# Antibody Fv variants against arsenite S-adenosylmethyltransferase

The target is arsenite S-adenosylmethyltransferase from Bacteroidota.

Target sequence: MIFKALRSNMDVDDSVFDDIYPSKIKQLAERHWTPVHVAKMAAEYLVESPMDKVLDIGAGAGKFCLVGASCTQGMFYGVEQRESLVELSNGLAEKHQVHNVAFIHGNIDEICFSYYDAFYFGIWS

Starting Fv, numbered sequentially along each chain: VH: QVQLQESGPGLVKPSQTLSLTCSFSGFSISKYNSFSGWIRQPSGKGLEWLAHIGYADYTYYNPSLKSRLTISKDTSKNQVSLKITSVTAADTAVYFCAHIKKGFIDEYYWGQGTLVTVSS VL: DIQMTQSTSSLSASVGDRVTITCRASQSVRFFLNWYQQKPGKAVKLLIYYINTLQSGVPSRFSGSGSGTDYTLTISSLQQEDFATYFCQQNYYKSATFGQGTKLEIK

Co-folded model of the target and the binder:
């Protein structure tokens, strides 16, 4: 439902989107997560061509990547230090069949930047 | 080194349940954005996707066979299994297990296949 | 569900030829389109994923193209070792269906 709406380029309220997350994680979202409409605008701006590779540095719970992968034709990658958030984000991608996304447990100093076409700096930028 | 090894009965009688197991080595199937699944190939014919299961245990089935298929994952044994009920001669095929690890670069792995013959 | 059609079941060509193999999806698969090679008696080998991304170790004479519902695998200069059957596959939405295969035979 939510992801079908995003694929049809429709707006989705943050409260509706954030219900995909467990209560503990959703409580963290209120202060620091990119709003859906910002994520959509940023992703549409960053994806110039189909299959452009967008890297989200500090992906958190994956909201930017999930929104961007749903509303564009780009490939989205999220790098996150906290393994539990990477696992959650990849699980949500599978649950909601968002297939043009991958979340990677790692640090910024492990990134080969030349593989990517565009960059987004999440909570930590 | 990642390896996939199919294990199956070789011969199964009609109307019985066919059970297949794929054992993974060099890789944990419970991690990463990944999918494991089964494909079969009757002699001289094409590839037919049967089912797959994700690391979060969501299952997906070929609609034409769905009522007869069950895919499952046992992370403690690092195995993925497929059951096919009520087999007929049409289920005679080479059965492959396959795995896709999604990441910066996608990694595709296929087993060598195991022949299953359904015969009286 | 998404049906994948390879309308040509077999194709004959000579070493050095440019060969194209086509695949049609019953609906858009966005960019979730793969090509596989299977030689007689051998395991299935991935050639291309995401329409046009070559798998590591695959010779550069192989290329993929297409969008929406129509996809093409091209071998720019056919080699003796390219005698095989080629399958397209979509893995976009809830399924991972294959085309029927196109057998490439040497004249």
């Amino acid at each position: 439902m939510i992801f079908k709406a995003l694929r049809s380029n429709m707006d989705v309220d943050d409260s509706v989107f954030d219900d995909i997350y467990p209560s503990k994680i959703k409580q963290l979202a209120e202060r620091h997560w990119t709003p859906v409409h910002v994520a959509k605008m940023a992703a549409e701006y960053l994806v110039e061509s189909p299959m452009d590779k967008v890297l989200d540095i500090g992906a958190g719970a994956g909201k930017f990547c999930l929104v961007g992968a749903s509303c564009t034709q780009g490939m989205f990658y999220g790098v996150e230090q906290r393994e539990s958030l990477v696992e959650l984000s990849n699980g949500l991608a599978e649950k909601h069949q968002v297939h043009n996304v991958a979340f990677i447990h790692g640090n910024i100093d492990e990134i080969c930047f030349s593989y990517y076409d565009a960059f987004y700096f999440g909570i930590w930028s | 080194q990642v390896q996939l090894q199919e294990s199956g009965p070789g011969l199964v009688k009609p109307s019985q349940t066919l059970s297949l197991t794929c054992s993974f080595s060099g890789f944990s199937i419970s991690k990463y954005n990944s999918f494991s699944g089964w494909i079969r190939q009757p002699s001289g014919k094409g590839l037919e996707w049967l089912a797959h299961i994700g690391y979060a245990d969501y299952t997906y089935y070929n609609p034409s066979l769905k009522s007869r298929l069950t895919i499952s994952k046992d992370t403690s044994k690092n195995q993925v299994s497929l059951k096919i009920t009520s087999v007929t001669a049409a289920d005679t095929a080479v059965y492959f297990c396959a795995h896709i690890k999604k990441g910066f670069i996608d990694e595709y792995y296929w087993g060598q296949g195991t022949l299953v013959t359904v015969s009286s | 569900d998404i049906q994948m059609t390879q309308s040509t079941s077999s194709l004959s060509a000579s070493v050095g030829d440019r060969v194209t193999i086509t695949c049609r999806a019953s609906q858009s698969v966005r960019f979730f389109l793969n090509w596989y090679q299977q030689k007689p008696g051998k395991a299935v080998k991935l050639l291309i994923y995401y329409i046009n991304t070559l798998q590591s170790g695959v010779p550069s004479r192989f290329s993929g193209s297409g969008s929406g519902t129509d996809y093409t695998l091209t071998i720019s200069s056919l080699q003796q070792e390219d005698f095989a059957t080629y399958f397209c596959q979509q893995n976009y939405y809830k399924s991972a269906t294959f085309g029927q295969g196109t057998k490439l035979e040497i004249k």

All structures and outcomes here are computed predictions, and none has been tested experimentally.

## Heavy-chain loops and the target's Glu94 to His99 stretch

The first mutant changes H:alanine 56 to histidine and is predicted to bind worse than the starting design. (H: and L: mark the binder's heavy and light chains; unprefixed residues are the target's.) H:Ala56 rests against Glu94 and hydrogen-bonds to it through its own backbone. The mutant has no reliable pose, so crowding by the larger ring is only a possibility.

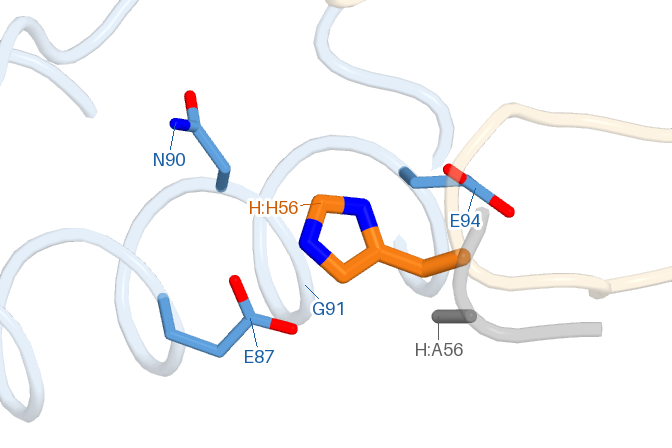
H:alanine 56 to histidine, with the old side chain gray, the new one orange, and target residues Glu87, Asn90, Gly91 and Glu94 blue. Here and below, any dashes link polar atoms that lie close in one sampled model; the text goes by what most predictions agree on, which may be fewer bonds.

Combining H:tyrosine 60 to phenylalanine with H:phenylalanine 104 to isoleucine gives a large predicted loss. H:Tyr60 lies against Gln97, and H:Phe104 against the target's Ile104 and Tyr116. The mutant cannot be placed with confidence, and neither edit can be singled out.

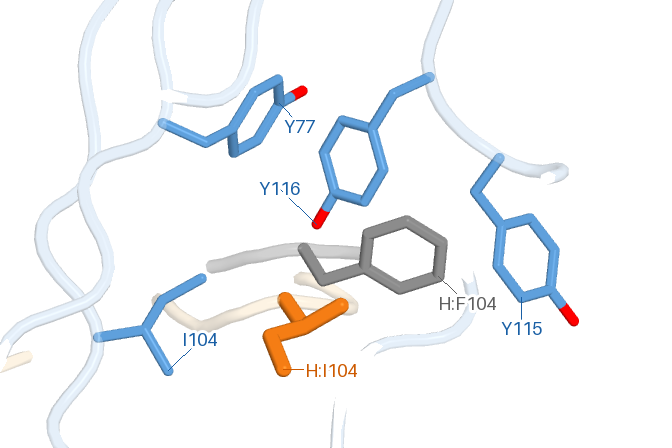
H:phenylalanine 104 to isoleucine, overlaid on the earlier pose beside target Tyr77, Ile104, Tyr115 and Tyr116.

With H:glycine 54 to serine and H:phenylalanine 104 to proline, the Fv is predicted to bind worse. H:Gly54 only grazes Glu94, while proline removes the aromatic ring facing Tyr116. Both edits restrict the backbone and might distort their loops, but the new pose is too uncertain to tell.

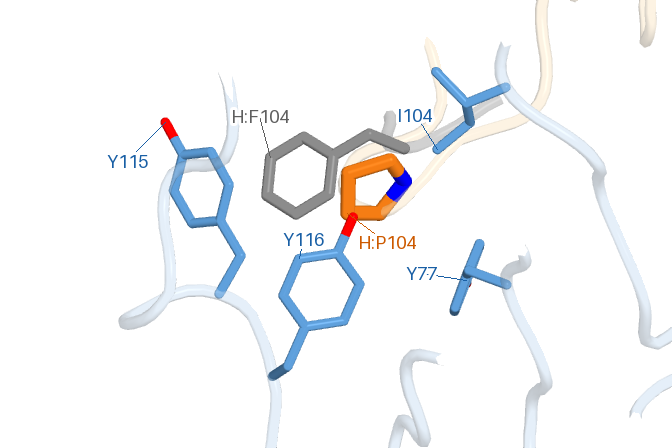
H:phenylalanine 104 to proline, near target Tyr77, Ile104, Tyr115 and Tyr116.

Pairing H:tyrosine 60 to phenylalanine with L:asparagine 91 to phenylalanine produces a large predicted gain, and this mutant becomes the running best. Where L:Asn91 hardly reaches His99, L:Phe91 packs against it and hydrogen-bonds to it from the binder backbone. H:Phe60 keeps the Gln97 contact. Elsewhere, the H:Asp57 backbone gains a bond to Glu94, while L:Phe31 leaves Met75. Better enclosure of His99 is a plausible cause, although the edits are not tested separately.

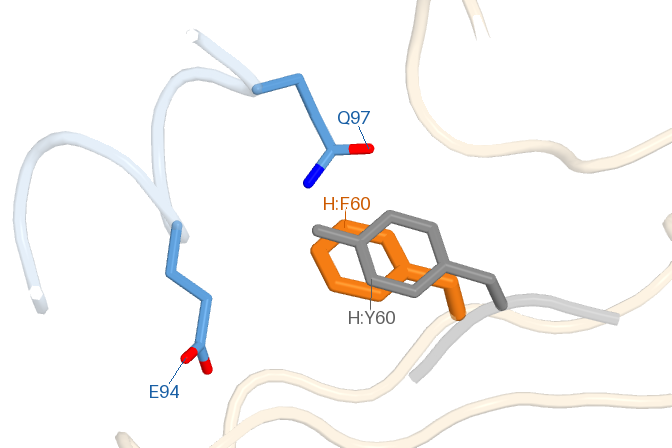
H:tyrosine 60 to phenylalanine, beside Glu94 and Gln97.

## Aromatic contacts around Met51, Gln97 and Glu94

Changing H:phenylalanine 60 to leucine and L:phenylalanine 31 to leucine brings a predicted loss against the running best. H:Leu60 still meets Gln97, and L:Leu31 retains Met51 and Gln73 but no longer reaches Asn100. The smaller side chains may cover the surface less well, despite new contacts from H:Tyr55 to Glu87 and Gly91.

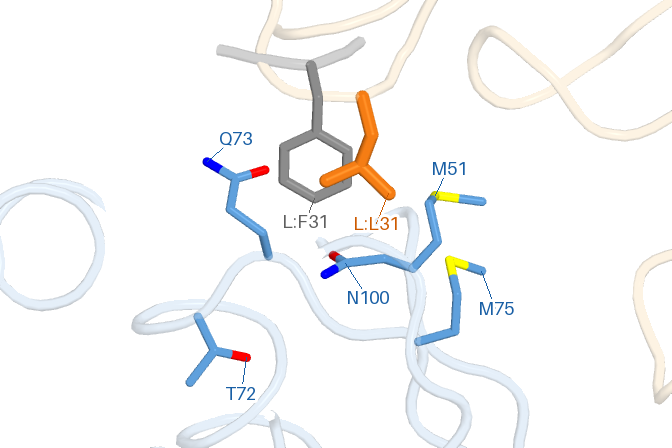
L:phenylalanine 31 to leucine, among Met51, Gln73, Met75 and Asn100.

The mutant carrying L:tyrosine 50 to arginine and L:tyrosine 92 to asparagine is predicted to bind worse. L:Arg50 stays against Met51 and Met75, exchanging a hydrogen bond to the His99 backbone for bonds to Tyr77 and Tyr115. L:Asn92 gives up the tyrosine's packing on Arg7 and its backbone bond to His99. The new polar contacts apparently do not make up for those lost.

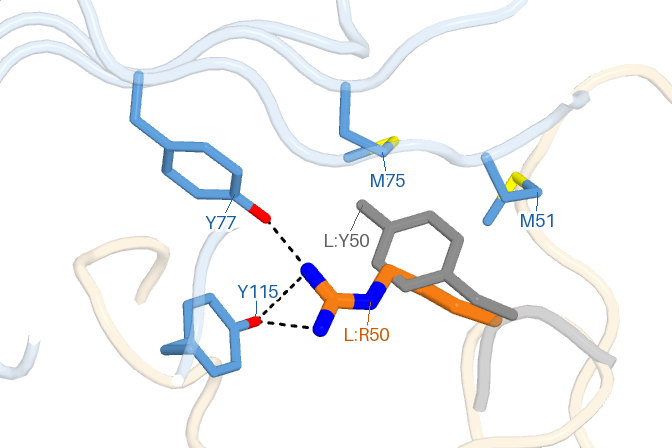
L:tyrosine 50 to arginine, with the old binder overlaid on the new pose near Met51, Met75, Tyr77 and Tyr115.

On its own, L:tyrosine 93 to serine causes a large predicted loss. The tyrosine lies against Gln97, and no dependable pose emerges without it. Serine keeps a hydroxyl but lacks the ring, suggesting that reach and packing surface matter here.

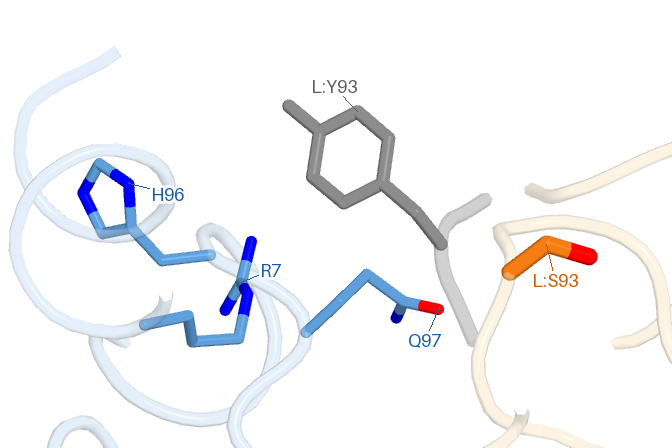
L:tyrosine 93 to serine, near Arg7, His96 and Gln97.

The single edit L:phenylalanine 31 to tyrosine yields a predicted loss. The ring keeps Met51 and Gln73 and picks up Pro50, but loses Asn100, as leucine does. The added hydroxyl may shift the ring from a position that suits phenylalanine.

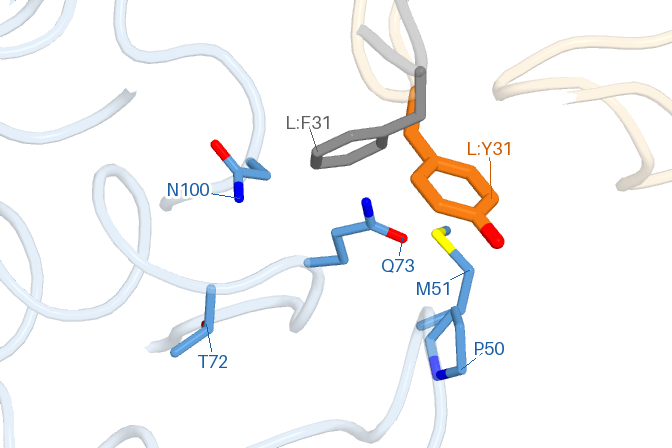
L:phenylalanine 31 to tyrosine, among Pro50, Met51, Gln73 and Asn100.

When H:tyrosine 58 to asparagine accompanies L:tyrosine 92 to lysine, the Fv is predicted to bind far worse. The edits remove rings that cover Glu94 and Lys95 on the heavy-chain side and Arg7 on the light-chain side. Lysine could also repel Arg7, though there is no trustworthy pose to confirm this.

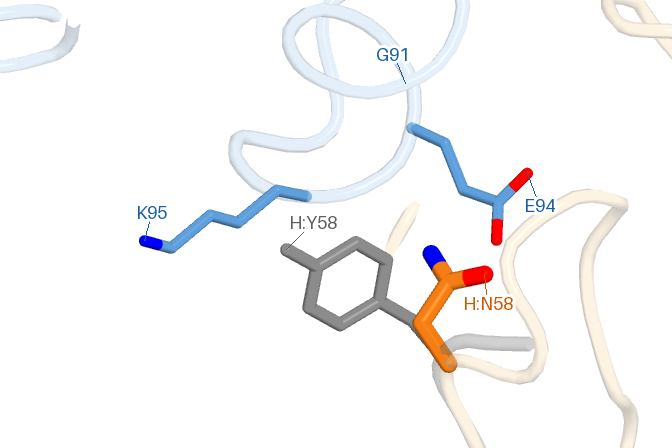
H:tyrosine 58 to asparagine, overlaid on the earlier pose beside Gly91, Glu94 and Lys95.

## The CDR3 loops at Gln97, His99 and Tyr116

Changing L:lysine 94 to aspartate gives a predicted gain and is carried into the running best. L:Asp94 only brushes Gln97, losing the bond made by the lysine's backbone, so its own contacts do not explain the result. The benefit may be indirect: H:His52 now hydrogen-bonds to Gln97, and L:Arg30 bonds to the Ala69 backbone and stops packing against the like-charged Arg7.

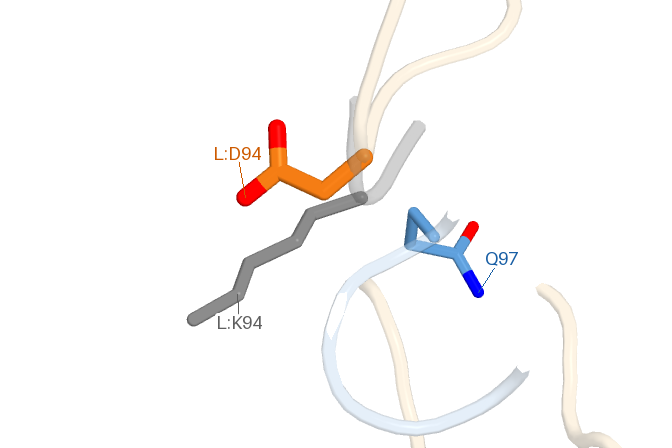
L:lysine 94 to aspartate, beside Gln97.

Together, H:glycine 54 to lysine and H:lysine 102 to histidine lead to a large predicted loss. In the running best, H:Lys102 lies along His99 and bonds to its backbone; the mutant's contacts are uncertain. Both mutants that replace H:Gly54 fare poorly, which could reflect limited room near Glu94, but each carries another edit.

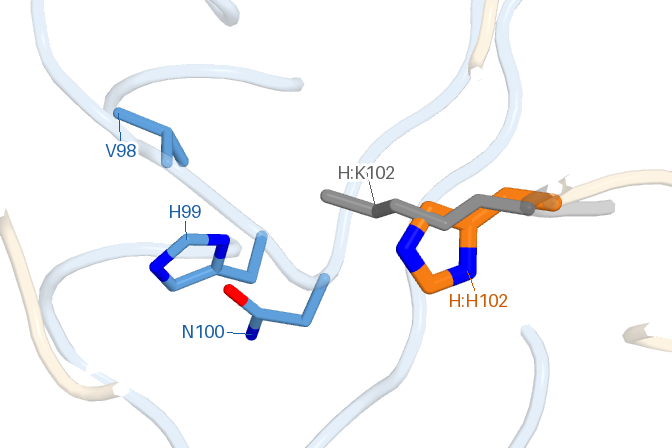
H:lysine 102 to histidine, overlaid on the earlier pose near Val98, His99 and Asn100.

The mutant with H:lysine 102 to leucine and H:phenylalanine 104 to isoleucine is predicted to bind better and becomes the running best. H:Leu102 keeps the packing on His99 without the hydrogen bond, perhaps avoiding the cost of burying a charge. H:Ile104 retains Tyr77 and Tyr116 and trades the target's Ile104 for Lys53 and Tyr115. H:Phe35 also settles against His99, and H:Tyr55 against Glu94. The same isoleucine appears in an earlier large predicted loss, so its effect may depend on its neighbours, or leucine may supply the gain.

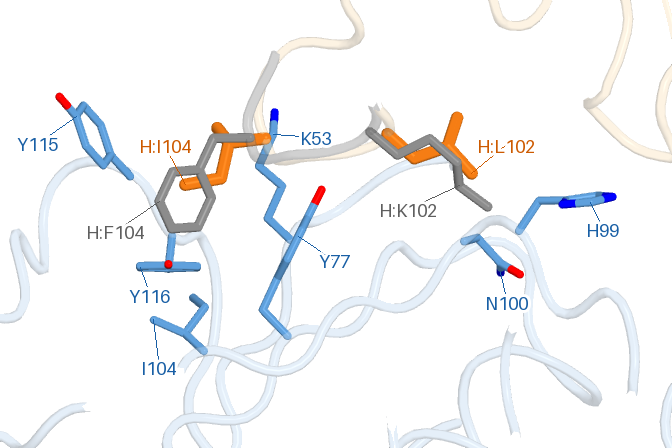
H:lysine 102 to leucine and H:phenylalanine 104 to isoleucine, with Lys53, Tyr77, His99, Tyr115 and Tyr116.

## The rim around Met51, Arg7 and Asn90

Combining L:tyrosine 50 to tryptophan with L:threonine 53 to alanine results in a predicted loss. Tryptophan meets Met51 and Met75 just as tyrosine does, and alanine gives up only a glancing contact with Met51. These small differences leave the outcome unexplained.

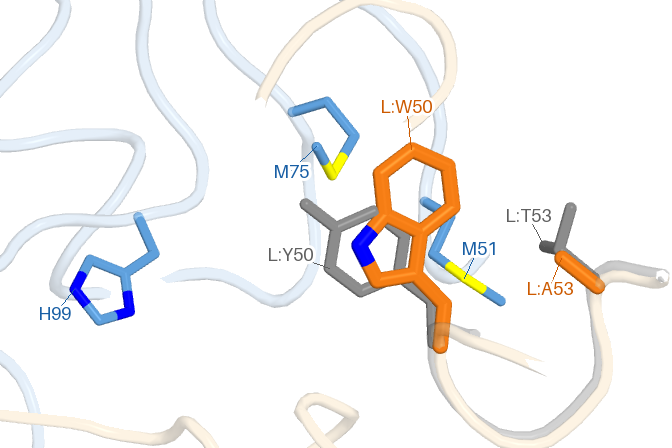
L:tyrosine 50 to tryptophan and L:threonine 53 to alanine, near Met51, Met75 and His99.

With H:tyrosine 32 to leucine and L:arginine 30 to tyrosine, the predicted loss is large. H:Tyr32 covers Val86, Glu87 and Asn90 on a target helix, whereas leucine only skims Asn90. Hydrogen bonds from H:Asn33 to Asn90 and from H:Tyr55 to Glu87 also disappear. L:Tyr30 removes a positive charge near Arg7, touches Gln73, and bonds to the backbone of Arg7 instead of Thr72. A looser hold on the helix may outweigh any electrostatic relief.

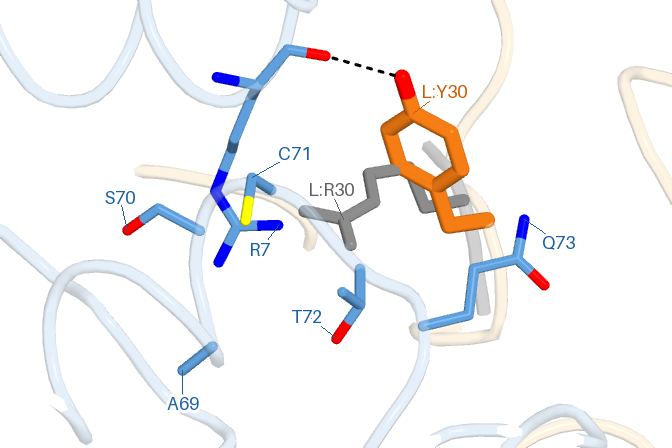
L:arginine 30 to tyrosine, near Arg7, Ala69, Thr72 and Gln73.

An Fv bearing L:phenylalanine 31 to leucine and L:aspartate 94 to phenylalanine is predicted to bind far worse. L:Leu31 loses Met75 and Asn100, and L:Phe94 finds no stable partner. L:Tyr93 also comes away from Gln97, and H:Ile104 from Tyr116, suggesting a disturbance that spreads beyond the edited sites.

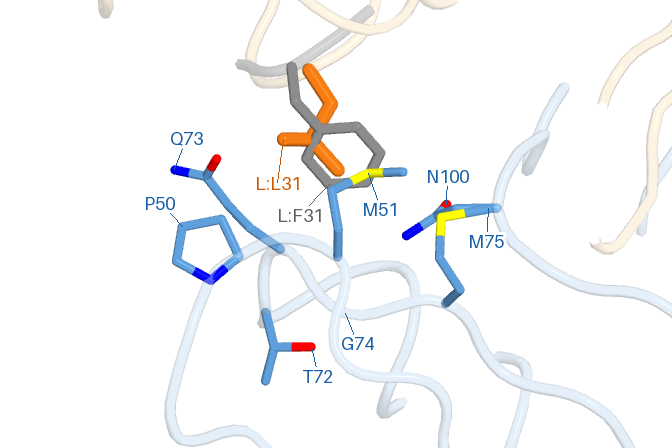
L:phenylalanine 31 to leucine, with Met51, Gln73, Met75 and Asn100.

Changing L:phenylalanine 32 to glycine and L:tyrosine 92 to asparagine gives a large predicted loss. Glycine removes the ring lying against His99 and Asn100, and asparagine replaces the one against Arg7. Lost aromatic packing is a reasonable inference, although the mutant's placement is unresolved.

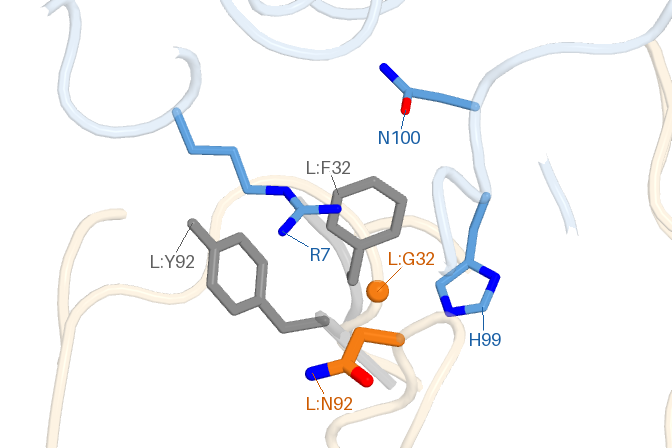
L:phenylalanine 32 to glycine and L:tyrosine 92 to asparagine, overlaid on the earlier pose near Arg7, His99 and Asn100.

The mutant joining H:phenylalanine 60 to tyrosine with L:tyrosine 92 to asparagine is predicted to bind far worse. The replaced residues contact Gln97 and Arg7, respectively, and their successors cannot be positioned reliably. Every mutant lacking L:Tyr92 shows a predicted loss, which implicates that ring without isolating it.

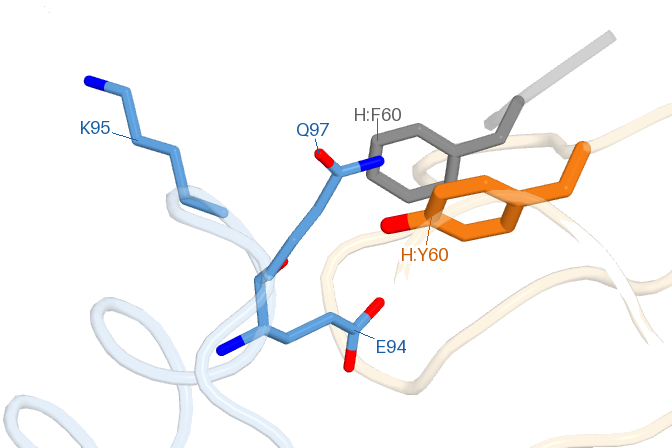
H:phenylalanine 60 to tyrosine, beside Glu94, Lys95 and Gln97.

## The whole interface

The best design overall carries H:tyrosine 60 to phenylalanine, H:lysine 102 to leucine, H:phenylalanine 104 to isoleucine, L:asparagine 91 to phenylalanine and L:lysine 94 to aspartate. It is predicted to bind far better than the start, with a confidently modelled interface.

Final sequence: VH: QVQLQESGPGLVKPSQTLSLTCSFSGFSISKYNSFSGWIRQPSGKGLEWLAHIGYADYTFYNPSLKSRLTISKDTSKNQVSLKITSVTAADTAVYFCAHIKLGIIDEYYWGQGTLVTVSS VL: DIQMTQSTSSLSASVGDRVTITCRASQSVRFFLNWYQQKPGKAVKLLIYYINTLQSGVPSRFSGSGSGTDYTLTISSLQQEDFATYFCQQFYYDSATFGQGTKLEIK

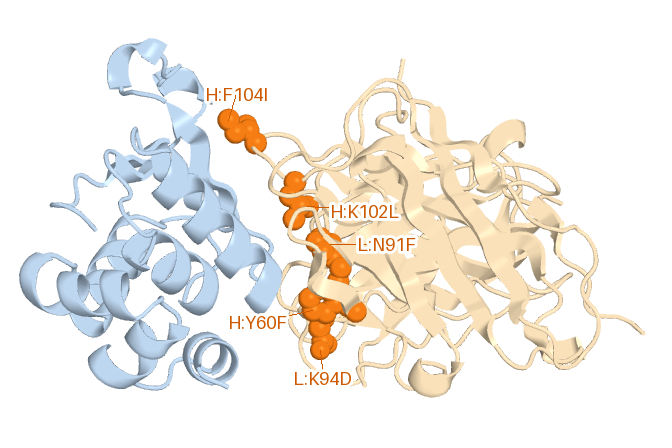
The final complex, with the target pale blue, the binder pale orange, and side chains that differ from the start as orange spheres.

The predictions favor a largely aromatic, nonpolar surface around the target's Gln97 to Asn100 loop. L:Phe91, L:Phe32, H:Phe35 and H:Leu102 surround His99, while H:Phe60 and L:Tyr93 meet Gln97. On the adjoining helix, the backbone from H:Tyr55 to H:Tyr58 hydrogen-bonds to Glu94, with small residues preferred at H:54 and H:56, and H:Tyr32 covers Val86, Glu87 and Asn90.

Further out, they favor L:Phe31 and L:Tyr50 against Met51 and Met75, L:Tyr92 against Arg7, and aspartate at L:94. Alongside H:Leu102, the branched H:Ile104 suits the patch formed by Lys53, Tyr77, Tyr115 and Tyr116.

Single edits argue against histidine at H:56, serine at L:93 and tyrosine at L:31. Paired edits, with less certainty about which residue is responsible, argue against adding a side chain at H:54 or replacing the rings at H:32, H:58, L:31, L:32 and L:92 with nonaromatic residues.